Reading substitutions in an antibody Fv against a TusA family protein

The target is a sulfurtransferase TusA family protein from a Thorarchaeota archaeon. The site takes in its N-terminal stretch, the strand and loop that follow, one face of a helix and an acidic residue on another strand.

Target sequence: MTEEQPVESLDCVGLYCPQPLFQTKQAIESIGPGEILEVLADDPAAEEDIKRFVRRVGHTFISATRLSDGTMRILIKRKEN

Starting Fv: VH: EVQLQQSGPELVKPGASVKMSCKASGYNFTVFEMHWVKQKPGQGLEWIGYIQPLLDKTKYNEKFKGKATLTSDKSSSTAYMELSSLTSEDSAVYYCARGWIFRYWGQGTLVTVSA VL: DIVMTQSPATLSVTPGDRVSLSCRASQSINNNLHWYRQKSHESPRLLIKYASTLESGIPSRFSGSGSGSDFTLSINSVEPEDVGVYYCQNNRNLPYTFGSGTKLEIK

Computed backbone of the complex, before any changes:
Amino acid sequence: MTEEQPVESLDCVGLYCPQPLFQTKQAIESIGPGEILEVLADDPAAEEDIKRFVRRVGHTFISATRLSDGTMRILIKRKEN
Amino acid sequence: EVQLQQSGPELVKPGASVKMSCKASGYNFTVFEMHWVKQKPGQGLEWIGYIQPLLDKTKYNEKFKGKATLTSDKSSSTAYMELSSLTSEDSAVYYCARGWIFRYWGQGTLVTVSA
Amino acid sequence: DIVMTQSPATLSVTPGDRVSLSCRASQSINNNLHWYRQKSHESPRLLIKYASTLESGIPSRFSGSGSGSDFTLSINSVEPEDVGVYYCQNNRNLPYTFGSGTKLEIK
């Protein structure tokens, strides 16, 4: 299984809605088209907020995986355009 | 264009402290980690730690706990590193680097500790 | 701490040579291995991320291979501008660690 290769990783652990989303909006614009952003968050709302944003704008939601410490690891890919 | 502009060289005495800066431009400063890396003259690179500026969340290499202190000022988009109780072992170039994978580096700050 | 061991320490070559630089991690870091080049009096520059993925803007003569604990940076035809010190870096685990570097020189 090919692992994804994020070029940036946001530590949003300890941040609450809407901060993980705001950070994600800023970060996705600072990586290149087709590049992957990792977001680490422990706010229960973060995954759905980010998923909704990514789909609305046209970026790609790749995955959300719960880590052993309960942190959610979210991967998104910047649209090509 | 992302740019990291570091403060100028420092000549300091043993036992003193020094605080250097890394001013970021071309992106939202609060979004990405700022890492610090040490390079002694003619030697390799050593990771010191990082600060995440939004909450001032820090992580340190255990070797540098008590030696280095990382802070930031969001209003000026500037990260700082202070080195305390300086010895000759602290003479090095110190770099700031942004992000998870270091694709952006400052130009380095030379610190020289001399009696 | 994960120790990154680079070899050789110095490599003297002629322009056009194919060269390979070795980096070994003291324990598995999967593909969390990144390569930098530092030219004299400059900051390091990212060349290769995740062992084998070329960073944008880096010439295609650079390539990387390996996973786990044994990694190689290759330059298929060295140019004079490739002179510098090459570092591998682990970001799998804290603390992040760099190899001691391989100095590439032109004869």

All structures and outcomes here come from a prediction model, so real binding may differ. Numbering is sequential along each chain; antibody residues are marked VH or VL, and the others belong to the target.

At the start, VH CDR-H1 lies against the helix around Gln26 and Ala27, CDR-H2 reaches Asp11 and Leu15, and CDR-H3 covers Val7 to Ser9 and Glu35. VL CDR-L2 meets Gln5 and Pro6. Each mutant is built on and compared with the incumbent, the best design so far.

VH Leu54Trp with VL Thr53Asn leaves predicted binding about the same. The tryptophan keeps leucine's contact with Leu15 but trades Gln23 for Gln19, and the asparagine hydrogen bonds to Gln5 as threonine did. VH Trp100 loses its packing and backbone hydrogen bond with Glu8. Neither substitution is kept.

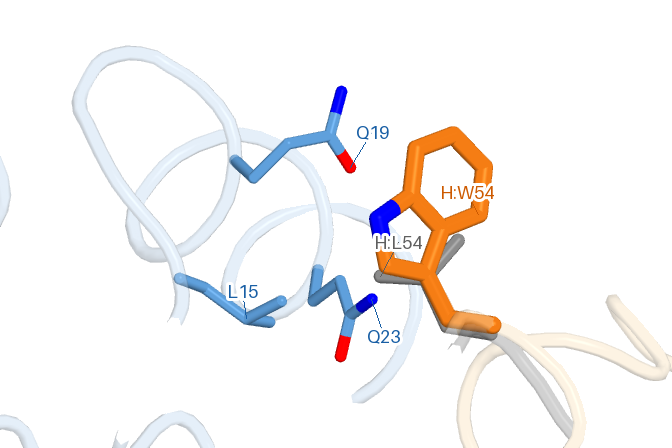
VH Leu54Trp near target Leu15, Gln19 and Gln23, with the old side chain gray, the new one orange and target residues blue. The close-ups each come from a single predicted structure, whose polar contacts are dashed; the text goes by what most predictions agree on, which may be fewer bonds.

With VH Asn28Ser, predicted affinity rises. This CDR-H1 residue still hydrogen bonds to Gln26 and now also packs against it, so the shorter side chain may let the loop sit closer to the helix. This mutant becomes the incumbent.

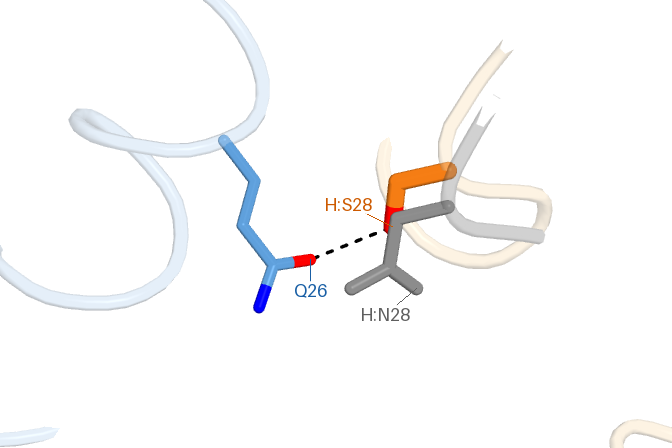
VH Asn28Ser beside target Gln26.

VH Arg98Pro ranks far lower. The arginine, at the base of CDR-H3, forms a salt bridge with Glu8, and with proline the model cannot place the antibody reliably. Proline both removes the charge and restricts the backbone, and either could be responsible.

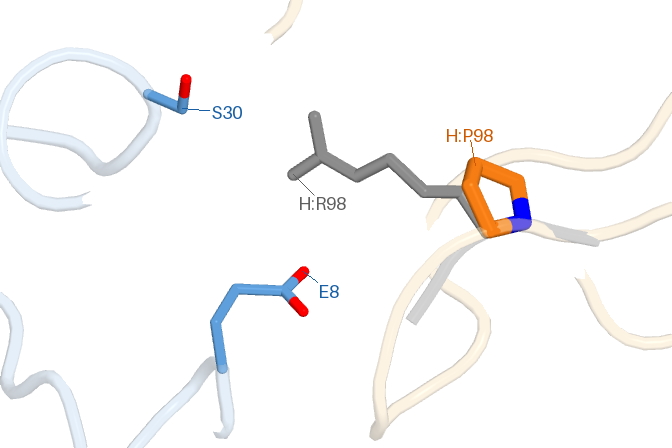
VH Arg98Pro with target Glu8 and Ser30.

Combining VH Arg103Leu with VL Thr53Ser makes the modelled interaction much weaker. The arginine lies against Val7 and pairs with Glu35, whereas leucine finds no stable contact. The serine only grazes Gln5, losing threonine's hydrogen bond. VH Thr30 gains a backbone hydrogen bond to Gln23, evidently too little to compensate. This mutant alone cannot apportion the loss.

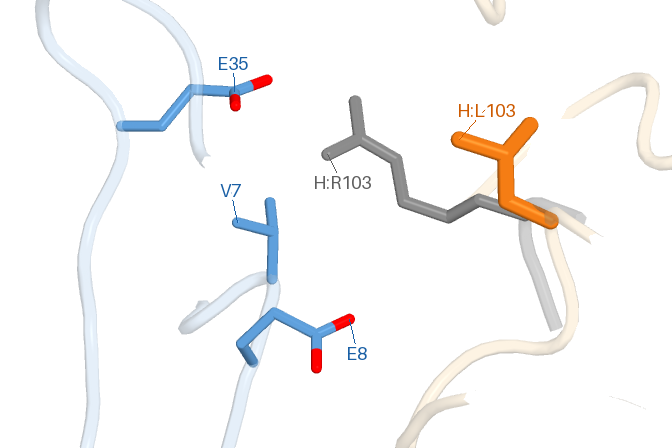
VH Arg103Leu with target Val7, Glu8 and Glu35.

The predicted effect of VH Tyr27Arg plus VH Phe32Ile is negative. The arginine reaches Gln26, where tyrosine only brushed Ser30. Isoleucine touches Glu8 and Leu10 but gives up the ring's contacts with Ala27 and Ser30. VH Ser28 also lets go of Gln26, and the salt bridge from VH Arg98 to Glu8 disappears, so the pair seems to unsettle its neighbours.

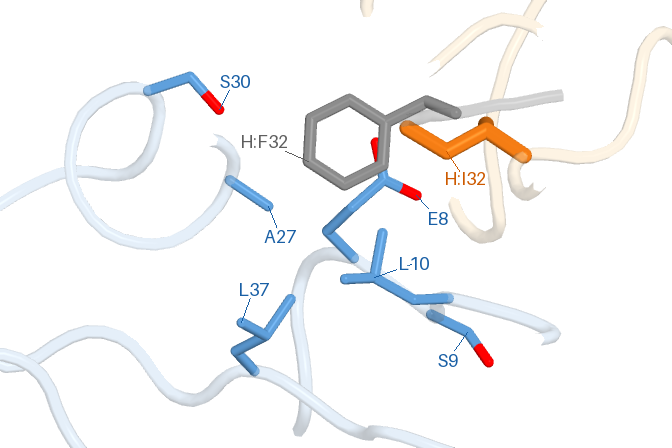
VH Phe32Ile among target Glu8, Ser9, Leu10, Ala27, Ser30 and Leu37.

VH Arg103Leu on its own makes predicted binding much weaker. Again the Val7 packing and Glu35 salt bridge go, and VL Thr53 loses its bond to Gln5. New salt bridges from VL Lys49 to Glu35 and VL Arg92 to Glu3 do not rescue it. Losing this arginine is therefore enough to account for a drop like that of the earlier double mutant.

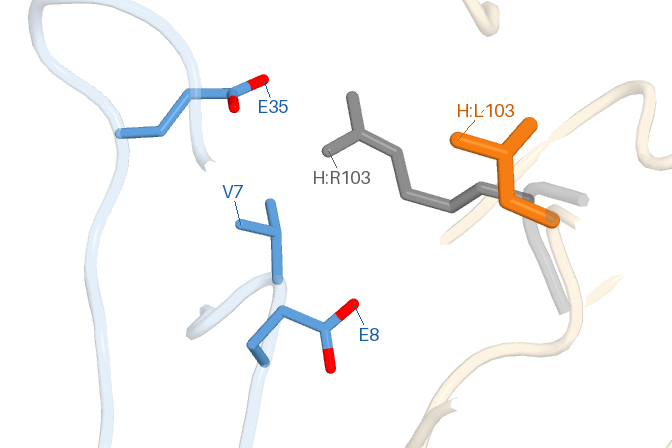
VH Arg103Leu alone, near target Val7, Glu8 and Glu35.

Predicted affinity falls with VH Leu55Phe. Both side chains rest on Leu15 from CDR-H2, and VH Phe32 even picks up Leu10, so the contacts offer no clear explanation. The ring adds bulk without finding a new partner.

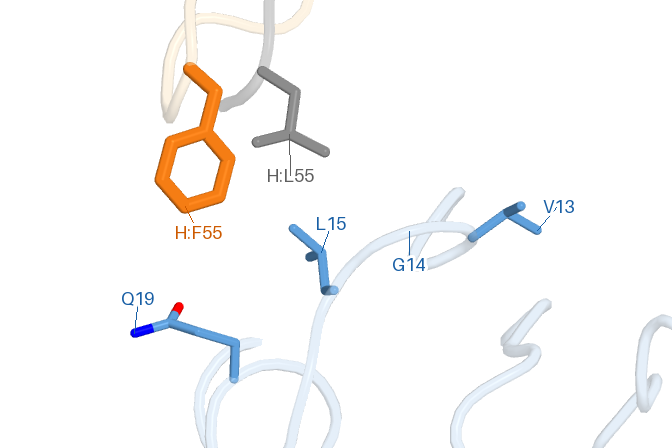
VH Leu55Phe by target Val13, Gly14, Leu15 and Gln19.

VL Tyr50Trp ranks about level with the incumbent. Like tyrosine, tryptophan packs against Gln5 and Pro6 and hydrogen bonds to the Pro6 backbone, its indole NH presumably standing in for the hydroxyl. Tyrosine stays.

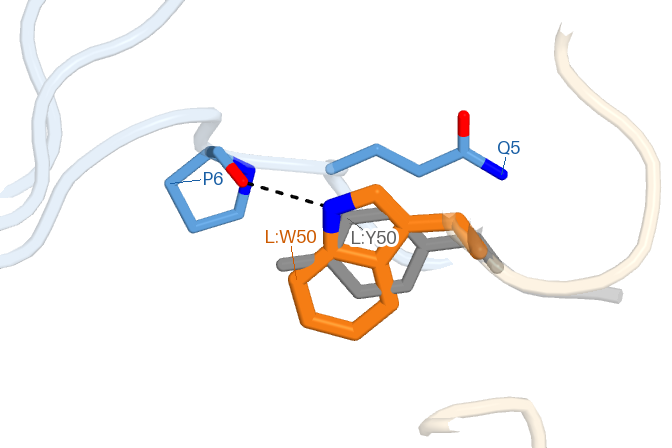
VL Tyr50Trp against target Gln5 and Pro6.

VH Lys in place of leucine, the substitution Leu55Lys, makes the modelled interaction stronger. Leucine met only Leu15. Lysine keeps that contact, lies along Asp11, forms a salt bridge with it and takes over a hydrogen bond to the Val13 backbone from VH Lys57. VH Gln52 and VH Arg98 also gain bonds to the target backbone. A flexible chain with a positive tip seems to suit this partly acidic patch better than leucine or phenylalanine. This is the new incumbent.

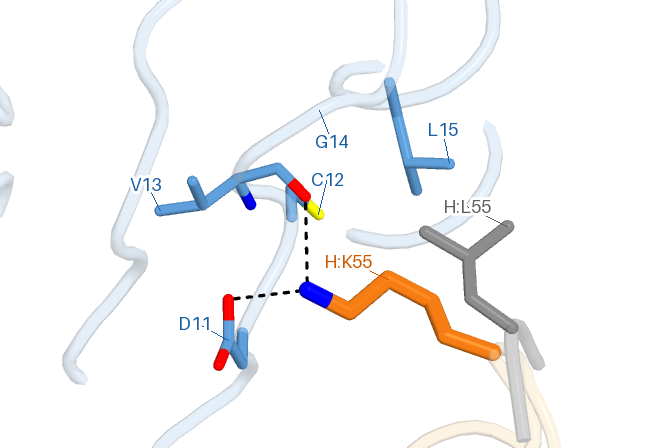
VH Leu55Lys with target Asp11, Cys12, Val13, Gly14 and Leu15.

For VL Tyr50Phe, predicted binding is weaker. The ring still covers Gln5 and Pro6, but without the hydroxyl it cannot bond to the Pro6 backbone, and VH Arg103 slips off Val7. Since tryptophan keeps that bond and is tolerated, the position appears to need a donor as well as a ring.

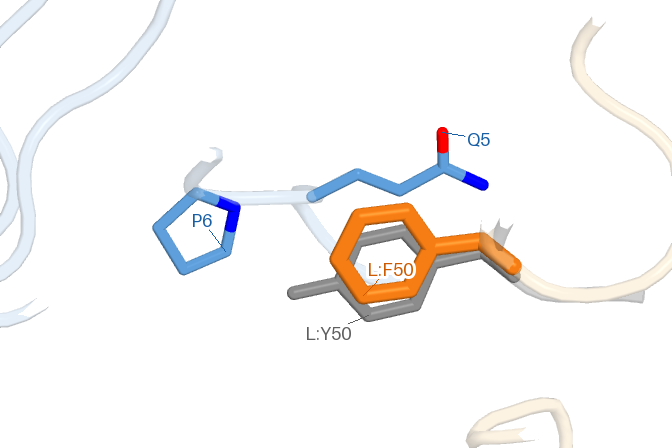
VL Tyr50Phe next to target Gln5 and Pro6.

VH Gly99Asn ranks lower. Glycine hardly reaches Glu8, while asparagine packs against it and hydrogen bonds to both Glu8 and the Ser9 backbone. These gains do not explain the result; perhaps the side chain strains CDR-H3 or costs too much to desolvate.

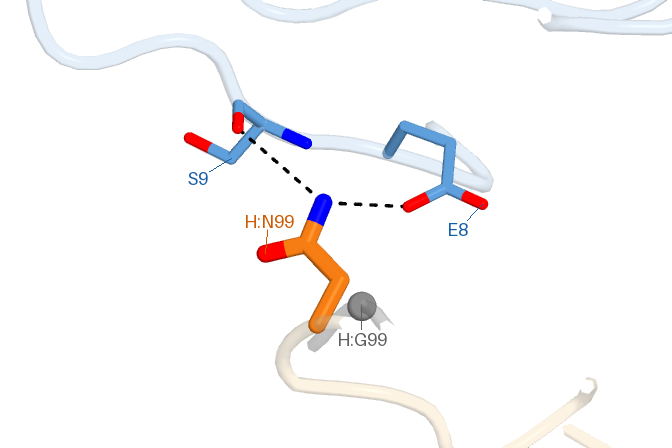
VH Gly99Asn beside target Glu8 and Ser9.

Together, VH Val31Leu and VH Trp100Leu have a positive predicted effect. VH Leu31 retains valine's contacts with Gln23 and Ala27 and exchanges Leu10 for Gln26. VH Leu100 spreads along Pro6, Val7, Glu8 and Ser9 and makes a backbone hydrogen bond to Glu8, where tryptophan was touching just Glu8 and Ser9. The gain comes despite VH Lys55 leaving Leu15, VH Gln52 and VH Arg98 losing their bonds to the target backbone, and VL Glu55 sitting near the like-charged Glu35. Neither leucine can be credited separately, and both enter the incumbent.

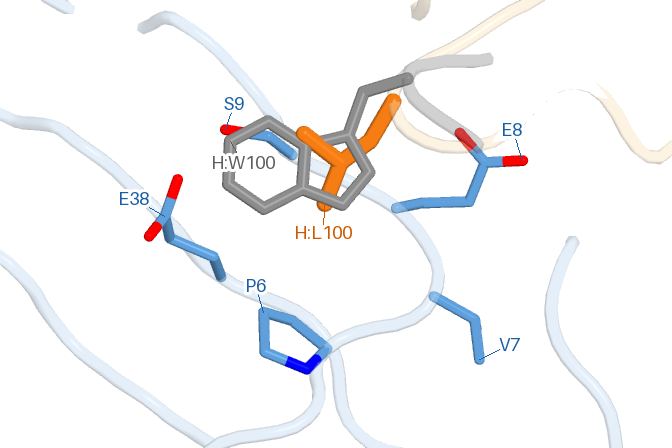
VH Trp100Leu along target Pro6, Val7, Glu8 and Ser9, with Glu38 also drawn.

With VH Leu31Tyr, the modelled interaction gets weaker. Tyrosine keeps Gln23 and Gln26, adds Leu10 and hydrogen bonds to Gln26, but loses Ala27. A smaller aliphatic side chain may fit over that alanine more snugly than a ring can.

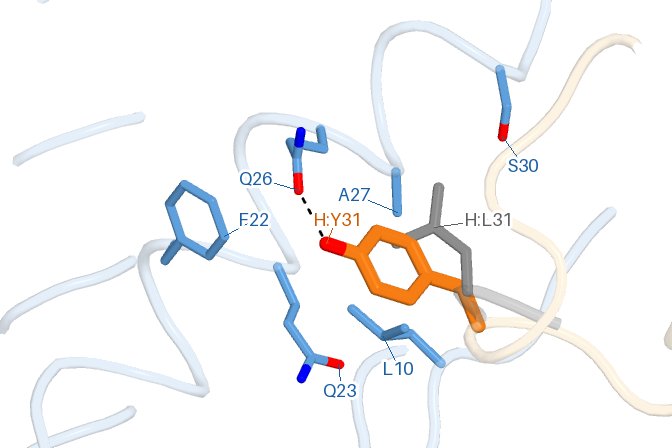
VH Leu31Tyr among target Leu10, Phe22, Gln23, Gln26, Ala27 and Ser30.

VL Asn31Ser leaves predicted affinity essentially unchanged. Either residue in this CDR-L1 position only skims Gln5. A new bond from VH Lys55 to the Asp11 backbone brings no evident benefit, and the incumbent stands.

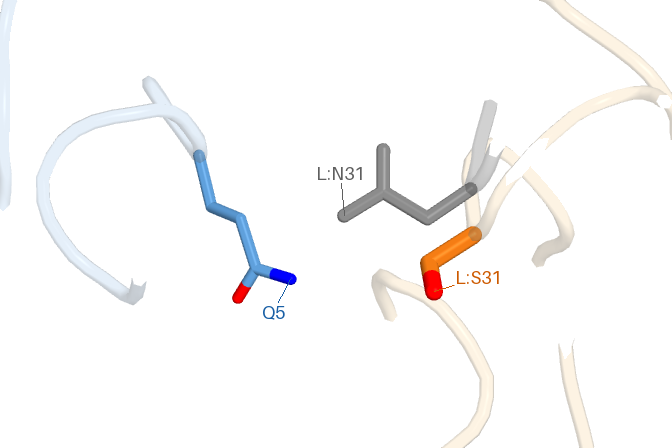
VL Asn31Ser near target Gln5.

The predicted effect of VH Gly99Ser is neutral. Serine adds a hydrogen bond to Glu8 that glycine lacks, but is not adopted. Taken with the asparagine result, this suggests room for a very small side chain and little reward for extra polar contacts.

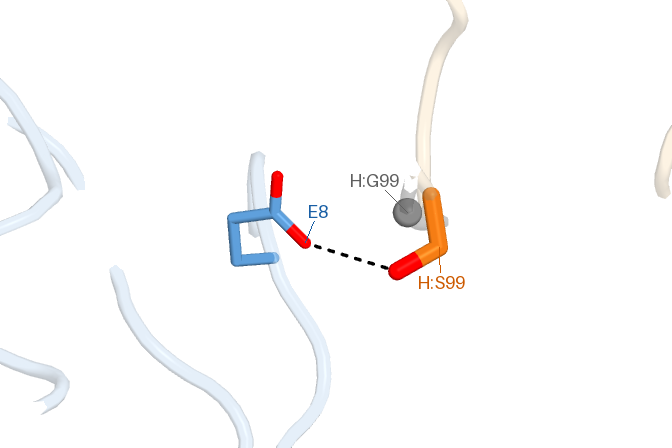
VH Gly99Ser beside target Glu8.

Predicted affinity falls when VH Leu31Ile is paired with VH Leu100Ser. Isoleucine meets the same helix residues as leucine, but serine gives up the packing from Pro6 to Ser9 and the backbone bond to Glu8. VH Gln52 regains Asp11 and VH Lys55 regains Leu15. The serine looks the likelier cause, though it is not tested alone.

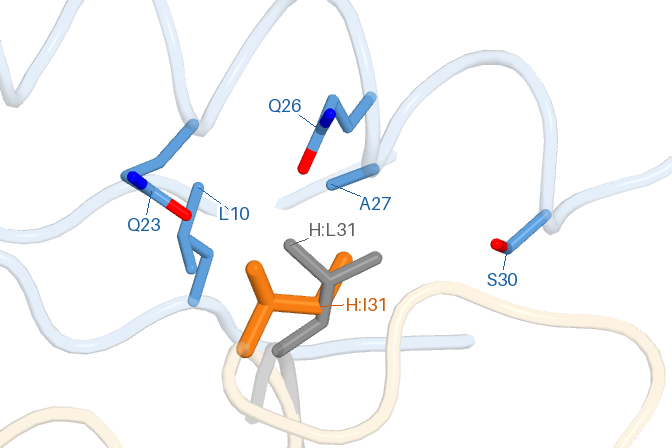
VH Leu31Ile with target Leu10, Gln23, Gln26, Ala27 and Ser30.

VH Ser28Thr ranks much the same as the incumbent. Threonine loses serine's hydrogen bond and makes only glancing contact with Gln26, so small size may matter more here than the bond itself. Serine is retained.

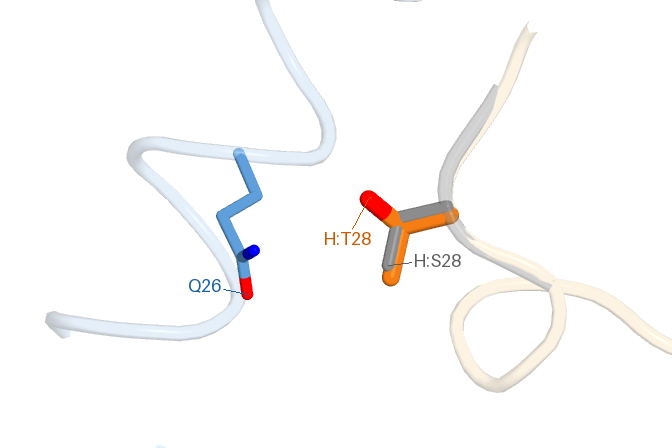
VH Ser28Thr next to target Gln26.

VL Asn31Gln makes no real difference to predicted binding and is not kept. Even the longer amide remains at the fringe of Gln5, which fits a position at the edge of the interface.

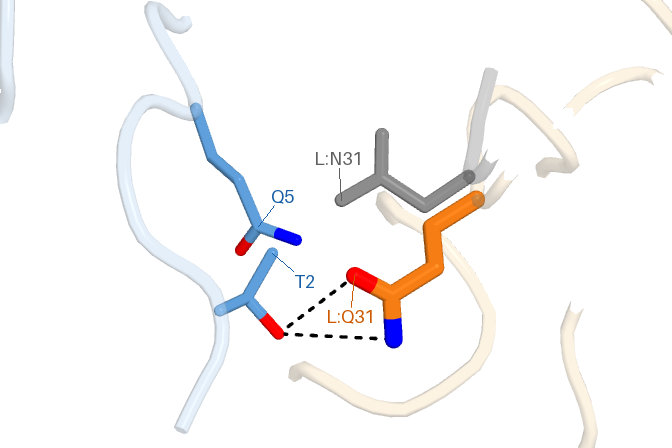
VL Asn31Gln near target Thr2 and Gln5.

The best design overall carries VH Asn28Ser, Val31Leu, Leu55Lys and Trp100Leu, with VL unchanged. It ranks far higher than the starting Fv, and its interface is predicted with confidence.

Final Fv: VH: EVQLQQSGPELVKPGASVKMSCKASGYSFTLFEMHWVKQKPGQGLEWIGYIQPLKDKTKYNEKFKGKATLTSDKSSSTAYMELSSLTSEDSAVYYCARGLIFRYWGQGTLVTVSA VL: DIVMTQSPATLSVTPGDRVSLSCRASQSINNNLHWYRQKSHESPRLLIKYASTLESGIPSRFSGSGSGSDFTLSINSVEPEDVGVYYCQNNRNLPYTFGSGTKLEIK

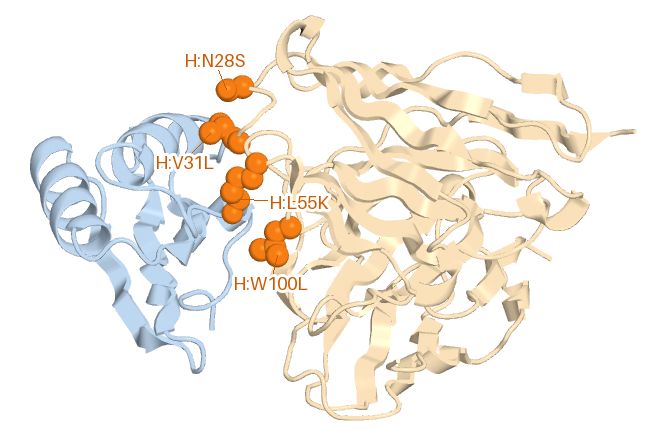
The whole final complex, with the target pale blue, the Fv pale orange and side chains that differ from the start as orange spheres.

For this target, the predictions favor positive side chains facing its acidic residues: VH Arg98 at Glu8, VH Arg103 at Glu35, and VH Lys55 alongside VH Lys57 at Asp11. Along the N-terminal stretch they favor an aromatic hydrogen bond donor at VL 50, either tyrosine or tryptophan, and leucine at VH 100, which is supported only in combination with VH Leu31. Against the helix, the preferred set is a small hydroxyl residue at VH 28, leucine at VH 31 and the original VH Phe32. VL 31 tolerates each polar residue tried.

The predictions weigh most heavily against proline at VH 98 and leucine at VH 103. They also discourage phenylalanine at VH 55 or VL 50, tyrosine at VH 31 and asparagine at VH 99, where glycine or serine fares better despite making fewer contacts.